Substitutions in a minibinder against a Betaproteobacteria transcriptional regulator

The target was a transcriptional regulator from Betaproteobacteria, possibly a single domain of it.

Target sequence: MSTIEKQGELGLVRQVDKVYVPIEMIHAKKTGSAAFTLACDTSNLEDKEIYLALGIDAGYFSNIKKGKATLQVDLIADFCKIVGNTIYPEWIAYQVGYTMVMLKTEAERRAEVAEEKLRATELENRLMRELLGAKL

Starting binder sequence: SKKEAIKELIKIARGFAKLGYTPALIFKYKTPDGERYLALVFYPDGSVEVESSDDLEDSKFADIYKLAIEIILND

Here is the predicted structure of the unmutated complex.
Amino acid sequence: MSTIEKQGELGLVRQVDKVYVPIEMIHAKKTGSAAFTLACDTSNLEDKEIYLALGIDAGYFSNIKKGKATLQVDLIADFCKIVGNTIYPEWIAYQVGYTMVMLKTEAERRAEVAEEKLRATELENRLMRELLGAKL
Amino acid sequence: SKKEAIKELIKIARGFAKLGYTPALIFKYKTPDGERYLALVFYPDGSVEVESSDDLEDSKFADIYKLAIEIILND
């Protein structure tokens, strides 16, 4: 198993928590580069973590923040998954009168599975204590 | 342009659907009688559901809906 594969799994294992950003803050951004930067900053990830996970070079990433380049449209969904928010496409939609919302996110699915697993583990622990007669 | 921005939004939504999400693109506007909307819901199987507060033939959404369908069919 390569170090790169381990690092990719580490990012997934971290499960970036969704950080609340008021919609008004998103809409107030005047440029795509400002909205992109807000999305990056909200993730609490370092720039290197983002562009390495996305598979783009540092120069291209820097140029996007400076307004000298635009993130390729085919990379935007992957970018949102990496940074854990949809700030950037929400800003784009606002420019033309649309709203983009996610009806079920990967994070929400993972949270549901984790809660089910926790409940199952708690039941197992209770049953084990009853079988062993232990009191804690 | 607005047409190009809509094309980009549809591509983004299809990208999310390919990742297993279910994005919705929602266009809204207000009238004295209330809020009106058009929603496009993108599913992981590639299908797109359309929901509208109005009859599409009689609304501001007719042109937007036709544009969205053209973009979806040409991808």

All structures and binding changes described here were computed by a predictive model, and none was measured.

The starting binder served as the first working design, and the first mutant added p.Phe16Tyr and p.Leu19His in its first helix. Phe16 had nestled among target Ala77, Cys80, Thr86, Met100 and Met102, while Leu19 rested on target Ala77. The modelled interaction got far weaker, and the pair was dropped. No reliable binding pose emerged. Polar groups may have been unwelcome on this largely nonpolar surface, but the two effects could not be separated.

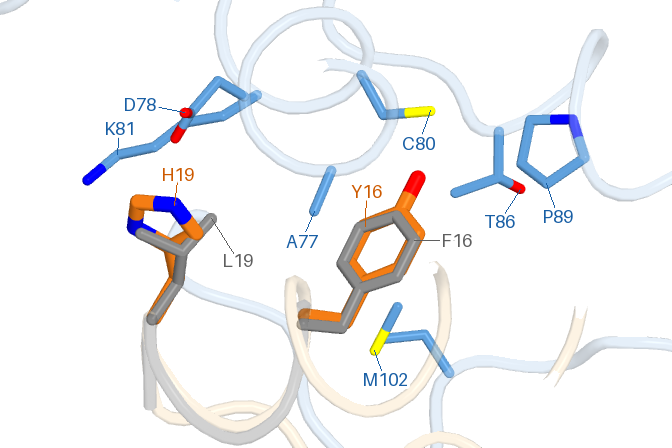
Binder p.Phe16Tyr and p.Leu19His laid onto the earlier pose, with old side chains gray, new ones orange and target residues, including Ala77, Cys80 and Met102, blue. Throughout, dashed lines are the polar contacts of just the one model drawn; the discussion ignores those that don't recur across predictions.

Next came p.Tyr21Arg in a binder loop and p.Phe27Met in the first strand. Tyr21 had touched target Met102, Thr105 and Glu106, and Phe27 had lain against target Gly97 and Tyr98. This mutant was expected to be a much stronger binder and became the working design. Arg21 kept only target Met102, and Met27 only target Tyr98. Flexible side chains may have fitted more easily than rigid rings, though the reduced contacts did not explain the gain.

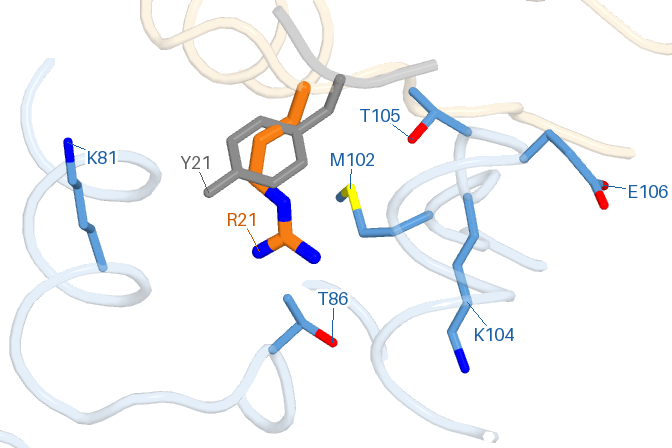
Binder p.Tyr21Arg near target Met102, Thr105 and Glu106.

The substitutions p.Leu9Thr and p.Ala24Leu were tried together. Binder Leu9, in the first helix, had packed against target Ile92, Ala93 and Tyr98. Ala24, in the first strand, had made a backbone hydrogen bond to target Val101 and touched target Leu103. The pair was predicted to destabilize the complex severely and was discarded. The model could not place this binder with confidence. A short, polar threonine plausibly suited the hydrophobic patch poorly, although this mutant alone could not assign blame.

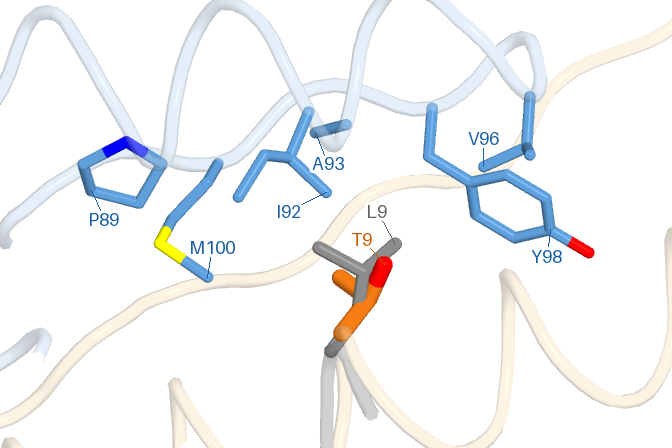
Binder p.Leu9Thr laid onto the earlier pose, near target Ile92, Ala93 and Tyr98.

Another mutant combined p.Phe16Leu and p.Leu19Pro. Binder Phe16 had reached target Ala77, Cys80, Thr86, Pro89, Met100 and Met102, and Leu19 had touched target Ala77. It underperformed in silico and was set aside. The pose shifted, with Leu16 retaining only target Ala77 and Cys80 and Pro19 making no consistent contact. Leucine probably filled less of the pocket, and proline, which lacks a backbone NH, may have disturbed the helix.

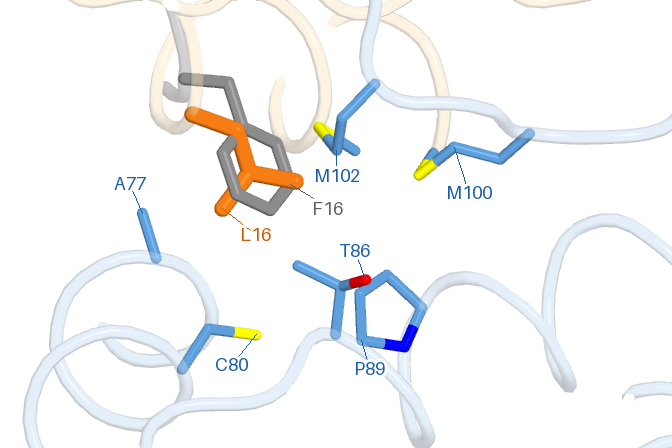
Binder p.Phe16Leu among target Ala77, Cys80, Thr86 and Met102.

Earlier in the same helix, p.Ile6Leu and p.Glu8Asp altered binder residues that had touched target Tyr98 and Val73, respectively. The modelled interaction got stronger, and both entered the working design. Leu6 and Asp8 kept those same partners, so the contacts offered no clear explanation. A subtle improvement in fit was possible, but neither substitution could be credited alone.

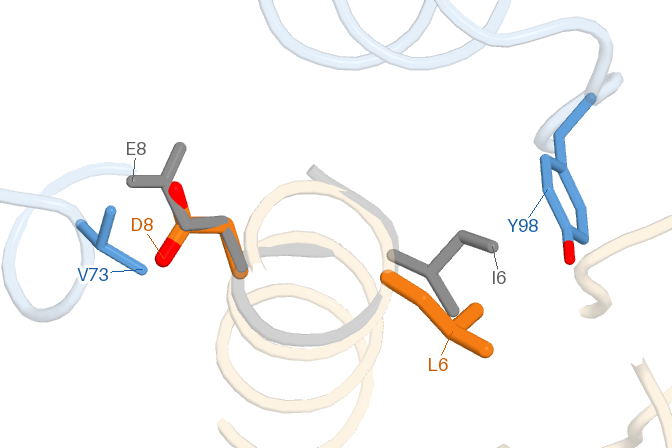
Binder p.Ile6Leu and p.Glu8Asp beside target Tyr98 and Val73.

The single substitution p.Leu9Val shortened the binder side chain that had lain against target Ile92, Ala93 and Tyr98. It was expected to hurt and was not kept. Val9 touched target Ile92, Ala93 and Val96 but no longer Tyr98, and binder Ile12 lost target Met100 while gaining Ile92. Leucine's reach and branching seemed to fit this patch better, even though valine is also hydrophobic.

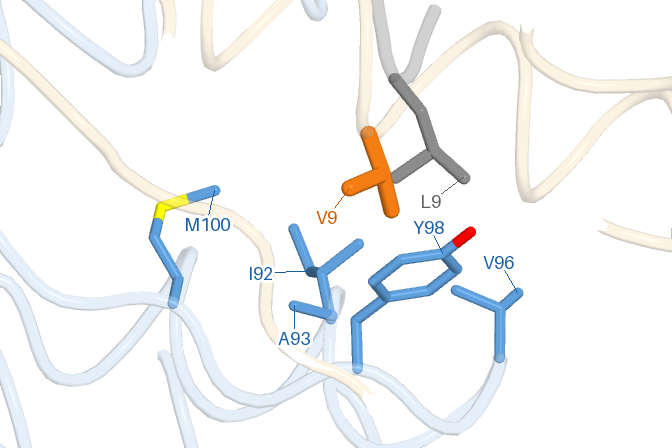
Binder p.Leu9Val near target Ile92, Ala93, Val96 and Tyr98.

In the binder's second helix, p.Ile64Glu replaced a residue that had only grazed target Tyr98. The change was predicted to stabilize the complex and joined the working design. Glu64 both packed against that tyrosine and hydrogen-bonded to it. Binder Lys2 also gained a hydrogen bond to the backbone of target Val96, and Lys2 and Leu6 both packed on that valine. A carboxylate can accept a bond from the tyrosine hydroxyl, which likely helped seat this end of the binder.

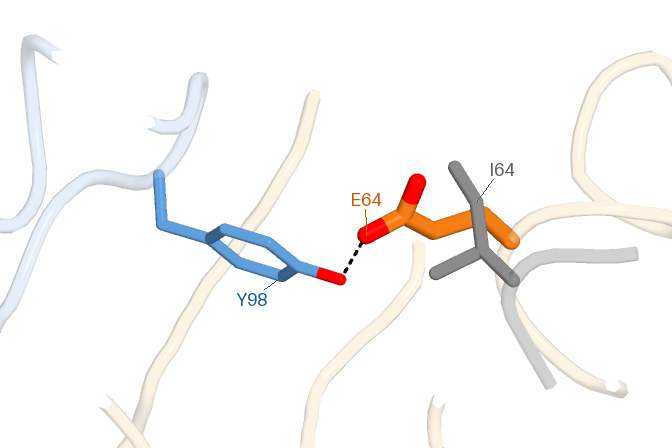
Binder p.Ile64Glu beside target Tyr98.

The next mutant carried p.Leu19Ile and p.Ile26Val. Binder Leu19 had rested on target Ala77, and Ile26, in the first strand, had shared a backbone hydrogen bond with target Thr99. Predicted binding was essentially unchanged, so the working design stood. Both contacts survived, presumably because isoleucine preserved the nonpolar touch and the strand's bond did not involve its side chain.

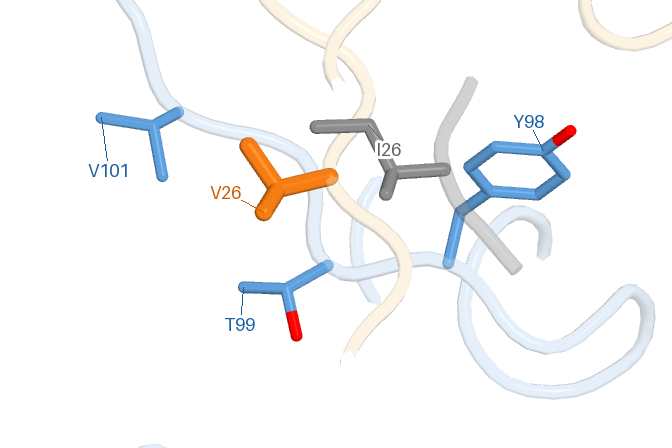
Binder p.Ile26Val near target Tyr98, Thr99 and Val101.

With p.Lys11Arg and p.Gly15Asn, two residues of the binder's first helix changed. Lys11 had leaned on target Val73, and Gly15 had hardly met target Ala77. The mutant performed about the same in silico and was not adopted. Arg11 kept target Val73 and formed a salt bridge with target Asp74, to which Asn15 also hydrogen-bonded. These bonds may have done little more than replace interactions with water.

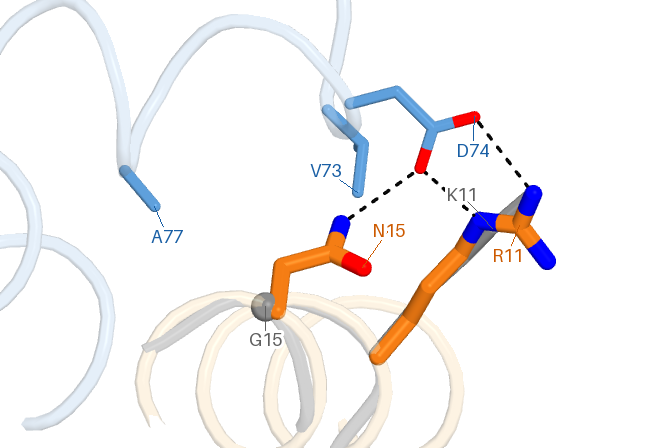
Binder p.Lys11Arg and p.Gly15Asn near target Val73, Asp74 and Ala77, with the old binder laid onto the new pose.

Then p.Leu9Ile was paired with p.Arg21Tyr, which restored the original loop residue. Binder Leu9 had been touching target Ala93, Val96 and Tyr98, and Arg21 target Met102. A weaker binder was expected, and neither was retained. Ile9 kept leucine's partners and added target Ile92, but binder Leu6 lost target Val96, and Tyr21 only skimmed target Lys81 and Met102. Either isoleucine's different branching or the poorer loop packing could have been responsible.

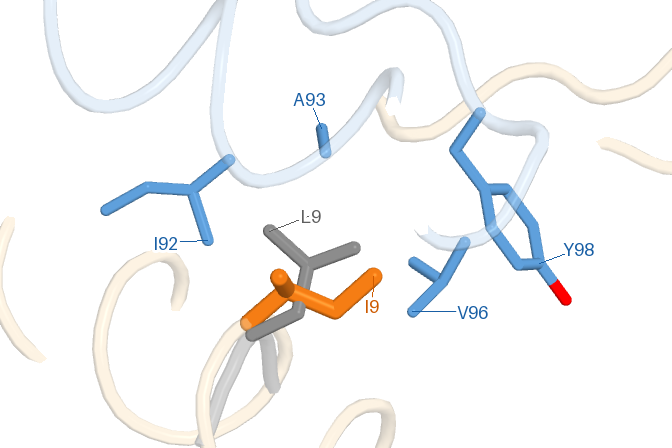
Binder p.Leu9Ile near target Ile92, Ala93, Val96 and Tyr98, with the old binder laid onto the new pose.

A further mutant joined p.Asp8Met to p.Leu38Lys. Binder Asp8 had touched target Val73, while Leu38, in the second strand, had just brushed target Tyr98. The modelled interaction got much weaker, and the mutant was rejected. Met8 reached target Val73 and Ile92, but Lys38 had no lasting contact, and binder Lys2 and Leu6 came away from target Val96. The added bulk or the new charge may have unseated the start of the helix.

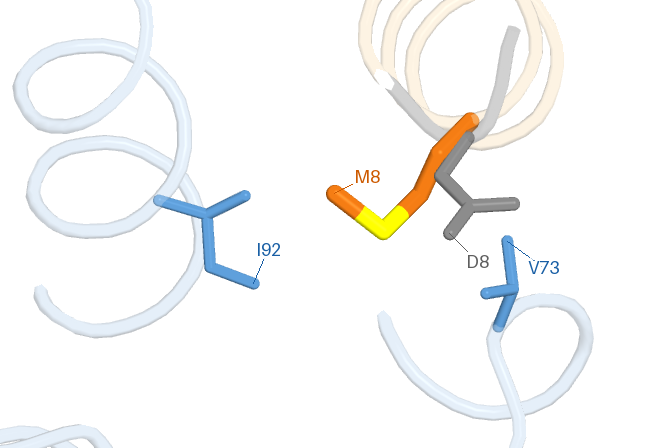
Binder p.Asp8Met beside target Val73 and Ile92.

The substitutions p.Ala5Lys and p.Leu25Phe enlarged residues in the binder's first helix and first strand. Ala5 had sat against target Val96, and Leu25 against target Tyr98 and Met100. They were expected neither to help nor to hurt appreciably, and were left out. Phe25 added target Ala93, whereas Lys5 made only marginal contact with target Val96 and binder Leu6 lost target Tyr98. Gains and losses in packing appeared to cancel.

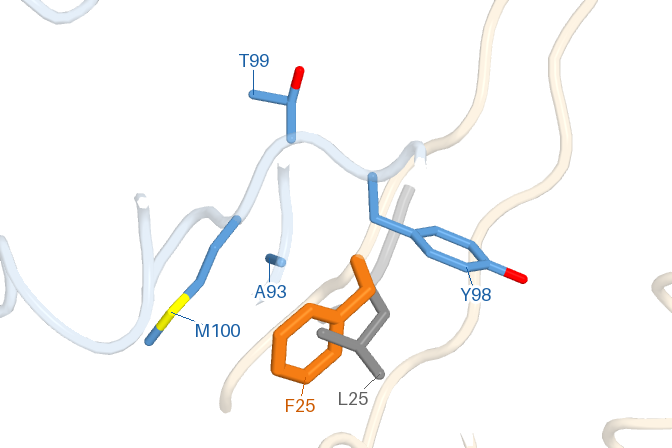
Binder p.Leu25Phe near target Ala93, Tyr98 and Met100.

Next, p.Phe16Ser accompanied p.Ile26Tyr. Binder Phe16 had contacted target Ala77, Cys80, Thr86, Pro89 and Met102, and Ile26 had bonded through its backbone to target Thr99. The pair was predicted to destabilize the complex and was abandoned. Tyr26 kept the bond and added packing on target Thr99, but Ser16 scarcely reached target Ala77, and binder Lys2 and Leu6 lost target Val96. The vacated pocket was the likelier cause, though it was not tested alone.

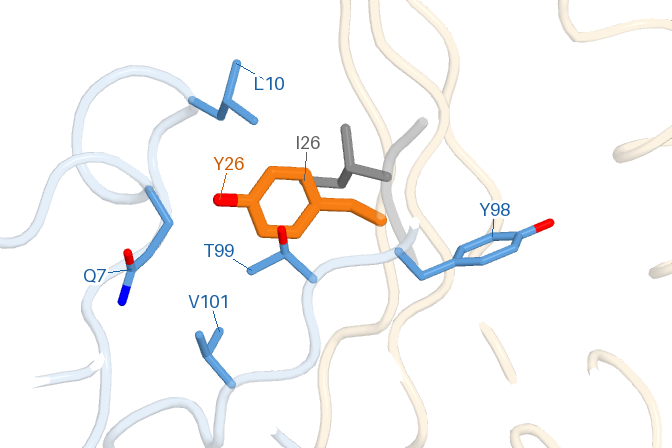
Binder p.Ile26Tyr near target Tyr98, Thr99 and Val101.

In another mutant, p.Lys11Glu reversed the charge of a binder residue touching target Val73, and p.Gly15Ala added a methyl group where glycine had grazed target Ala77. The modelled interaction stayed about as strong, and the working design was unchanged. Glu11 still packed on target Val73, and Ala15 remained at the fringe. Position 11 apparently contributed through its carbon chain, with little regard to charge.

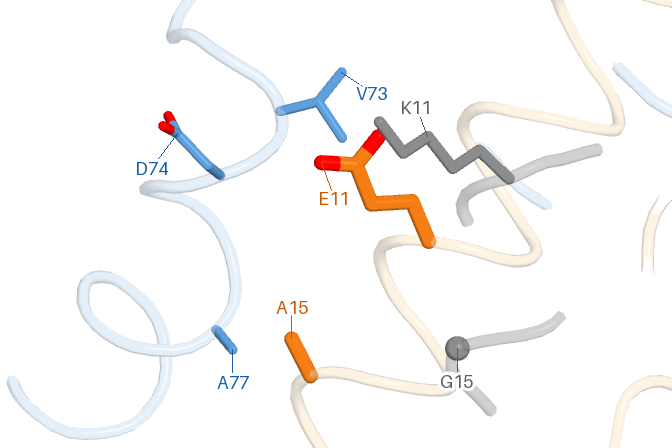
Binder p.Lys11Glu and p.Gly15Ala near target Val73, Asp74 and Ala77.

The combination of p.Leu9Met and p.Ile26Leu altered binder Leu9, which had packed against target Ala93, Val96 and Tyr98, and Ile26, the backbone partner of target Thr99. It underperformed in silico and was not carried forward. Leu26 preserved the bond, while Met9 touched only target Ile92 and Ala93, and binder Lys2 and Leu6 stopped packing on target Val96. This again suggested that position 9 needed leucine's particular shape, although position 26 may have contributed.

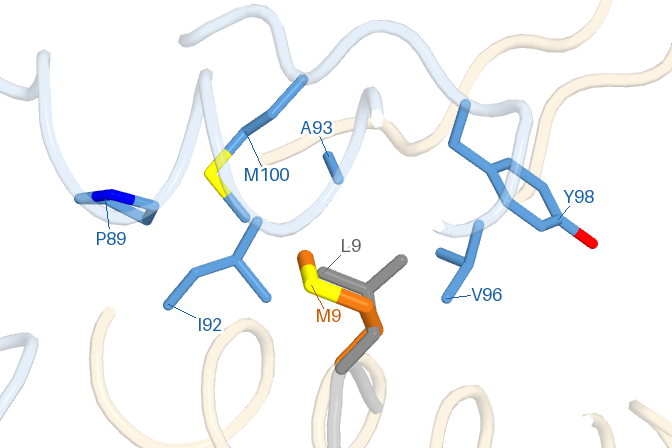
Binder p.Leu9Met near target Ile92, Ala93, Val96 and Tyr98.

Both p.Leu6Gln and p.Glu64Leu concerned binder residues around target Tyr98. Leu6 had packed on it and on target Val96, and Glu64 had supplied packing and a hydrogen bond. This mutant was expected to be a far weaker binder and was dropped. Both new residues touched the tyrosine and Gln6 took over the hydrogen bonding, but position 6 lost target Val96, as did the hydrogen bond from binder Lys2. The polar and nonpolar roles did not seem interchangeable.

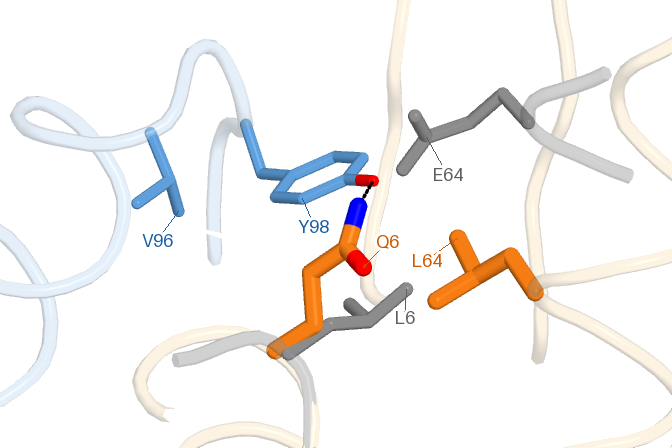
Binder p.Leu6Gln and p.Glu64Leu beside target Val96 and Tyr98.

The substitution p.Ala24Leu then returned by itself. Binder Ala24 had bonded to the backbone of target Val101 and touched target Leu103. In silico the mutant roughly matched the working design, which stayed in place. Leu24 kept both interactions and added packing on target Val101. Its tolerance here pointed to p.Leu9Thr as the cause of the earlier collapse, though the surrounding sequence had since changed.

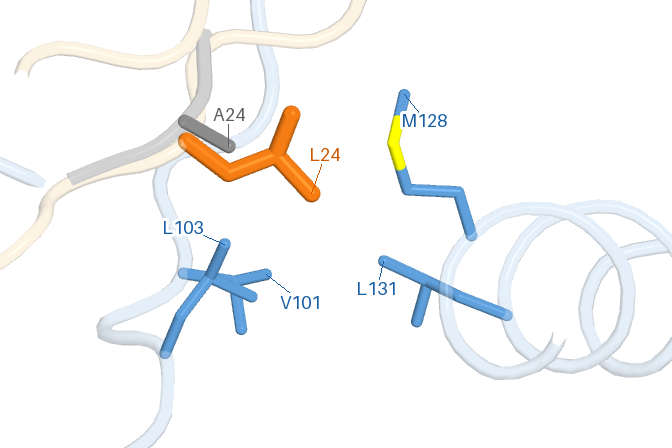
Binder p.Ala24Leu near target Val101 and Leu103, with the old binder laid onto the new pose.

Back in the binder's first helix, p.Ile12Leu was combined with p.Leu19Trp. Ile12 had touched target Val73, Ile76 and Ile92, and Leu19 target Ala77. The pair was expected to hurt and was discarded. Leu12 held target Ile76 but exchanged the other partners for Pro89, while Trp19 spread across target Ala77, Asp78 and Lys81. The broad ring may have suited those charged neighbors poorly, or failed to offset looser packing at position 12.

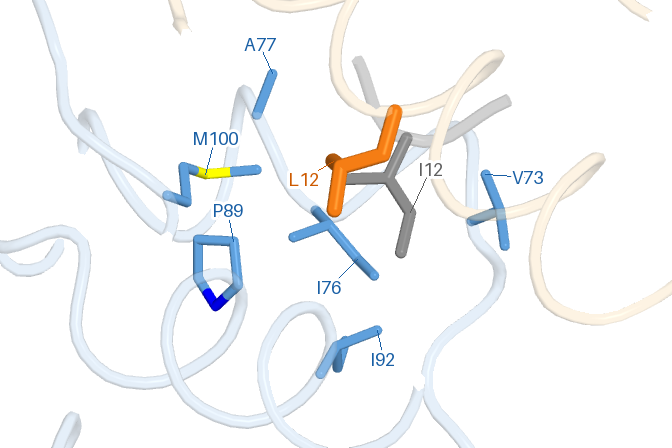
Binder p.Ile12Leu among target Val73, Ile76, Pro89 and Ile92.

Another mutant carried p.Leu6Phe and p.Arg21Thr. Binder Leu6 had bridged target Val96 and Tyr98, and Arg21 had lain on target Met102. The modelled interaction got far weaker, and neither was kept. Phe6 touched only target Tyr98, and Thr21 hardly reached target Met102. Binder Lys2 lost its bond to target Val96, and Glu64 its packing on target Tyr98. The ring may have crowded this cluster, while threonine was perhaps too short.

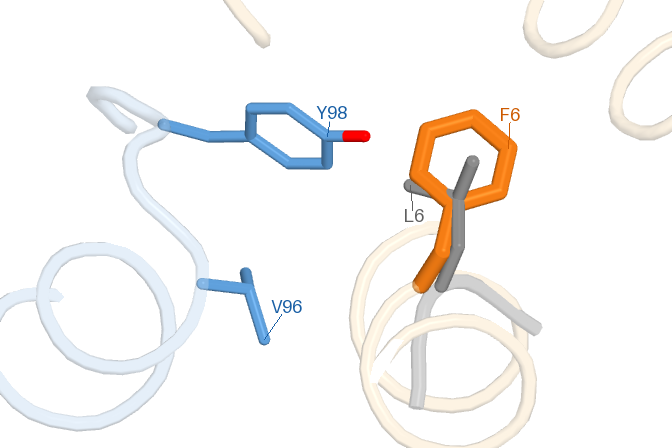
Binder p.Leu6Phe beside target Val96 and Tyr98.

The best design overall carried p.Ile6Leu, p.Glu8Asp, p.Tyr21Arg, p.Phe27Met and p.Ile64Glu. It had a confidently modelled interface and was expected to be a much stronger binder than the starting sequence.

Final binder sequence: SKKEALKDLIKIARGFAKLGRTPALIMKYKTPDGERYLALVFYPDGSVEVESSDDLEDSKFADEYKLAIEIILND

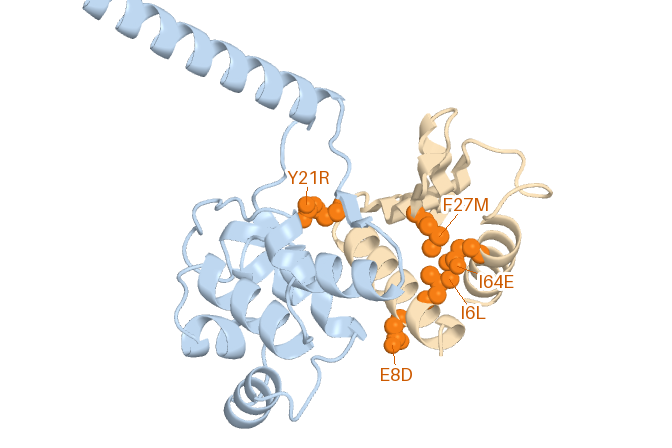
The final complex, with the target pale blue, the binder pale orange and side chains that differ from the start as orange spheres.

The predictions favored a binder that laid a closely fitted hydrophobic helix against the target and paired a strand with it, through backbone bonds from binder Thr22, Ala24 and Ile26 to target Leu103, Val101 and Thr99. Along the helix they favored leucine at position 9 against target Ala93, Val96 and Tyr98, isoleucine at 12 against target Val73, Ile76 and Ile92, and phenylalanine at 16 between target Ala77 and Met102. Around target Val96 and Tyr98, they preferred nonpolar binder Leu6 with hydrogen bonds from Lys2 and Glu64. Binder Asp8, Arg21 and Met27 also belonged to the favored set, although they, like the preferences at 6, 12 and 16, were judged only in pairs.

Binder positions 11, 15 and 24 tolerated varied side chains, and extra polar bonds to target Asp74 brought no predicted benefit. The predictions argued against replacing binder Leu9, shrinking Phe16 or making it polar, putting proline into the helix, and adding contacts at the expense of the hold on target Val96.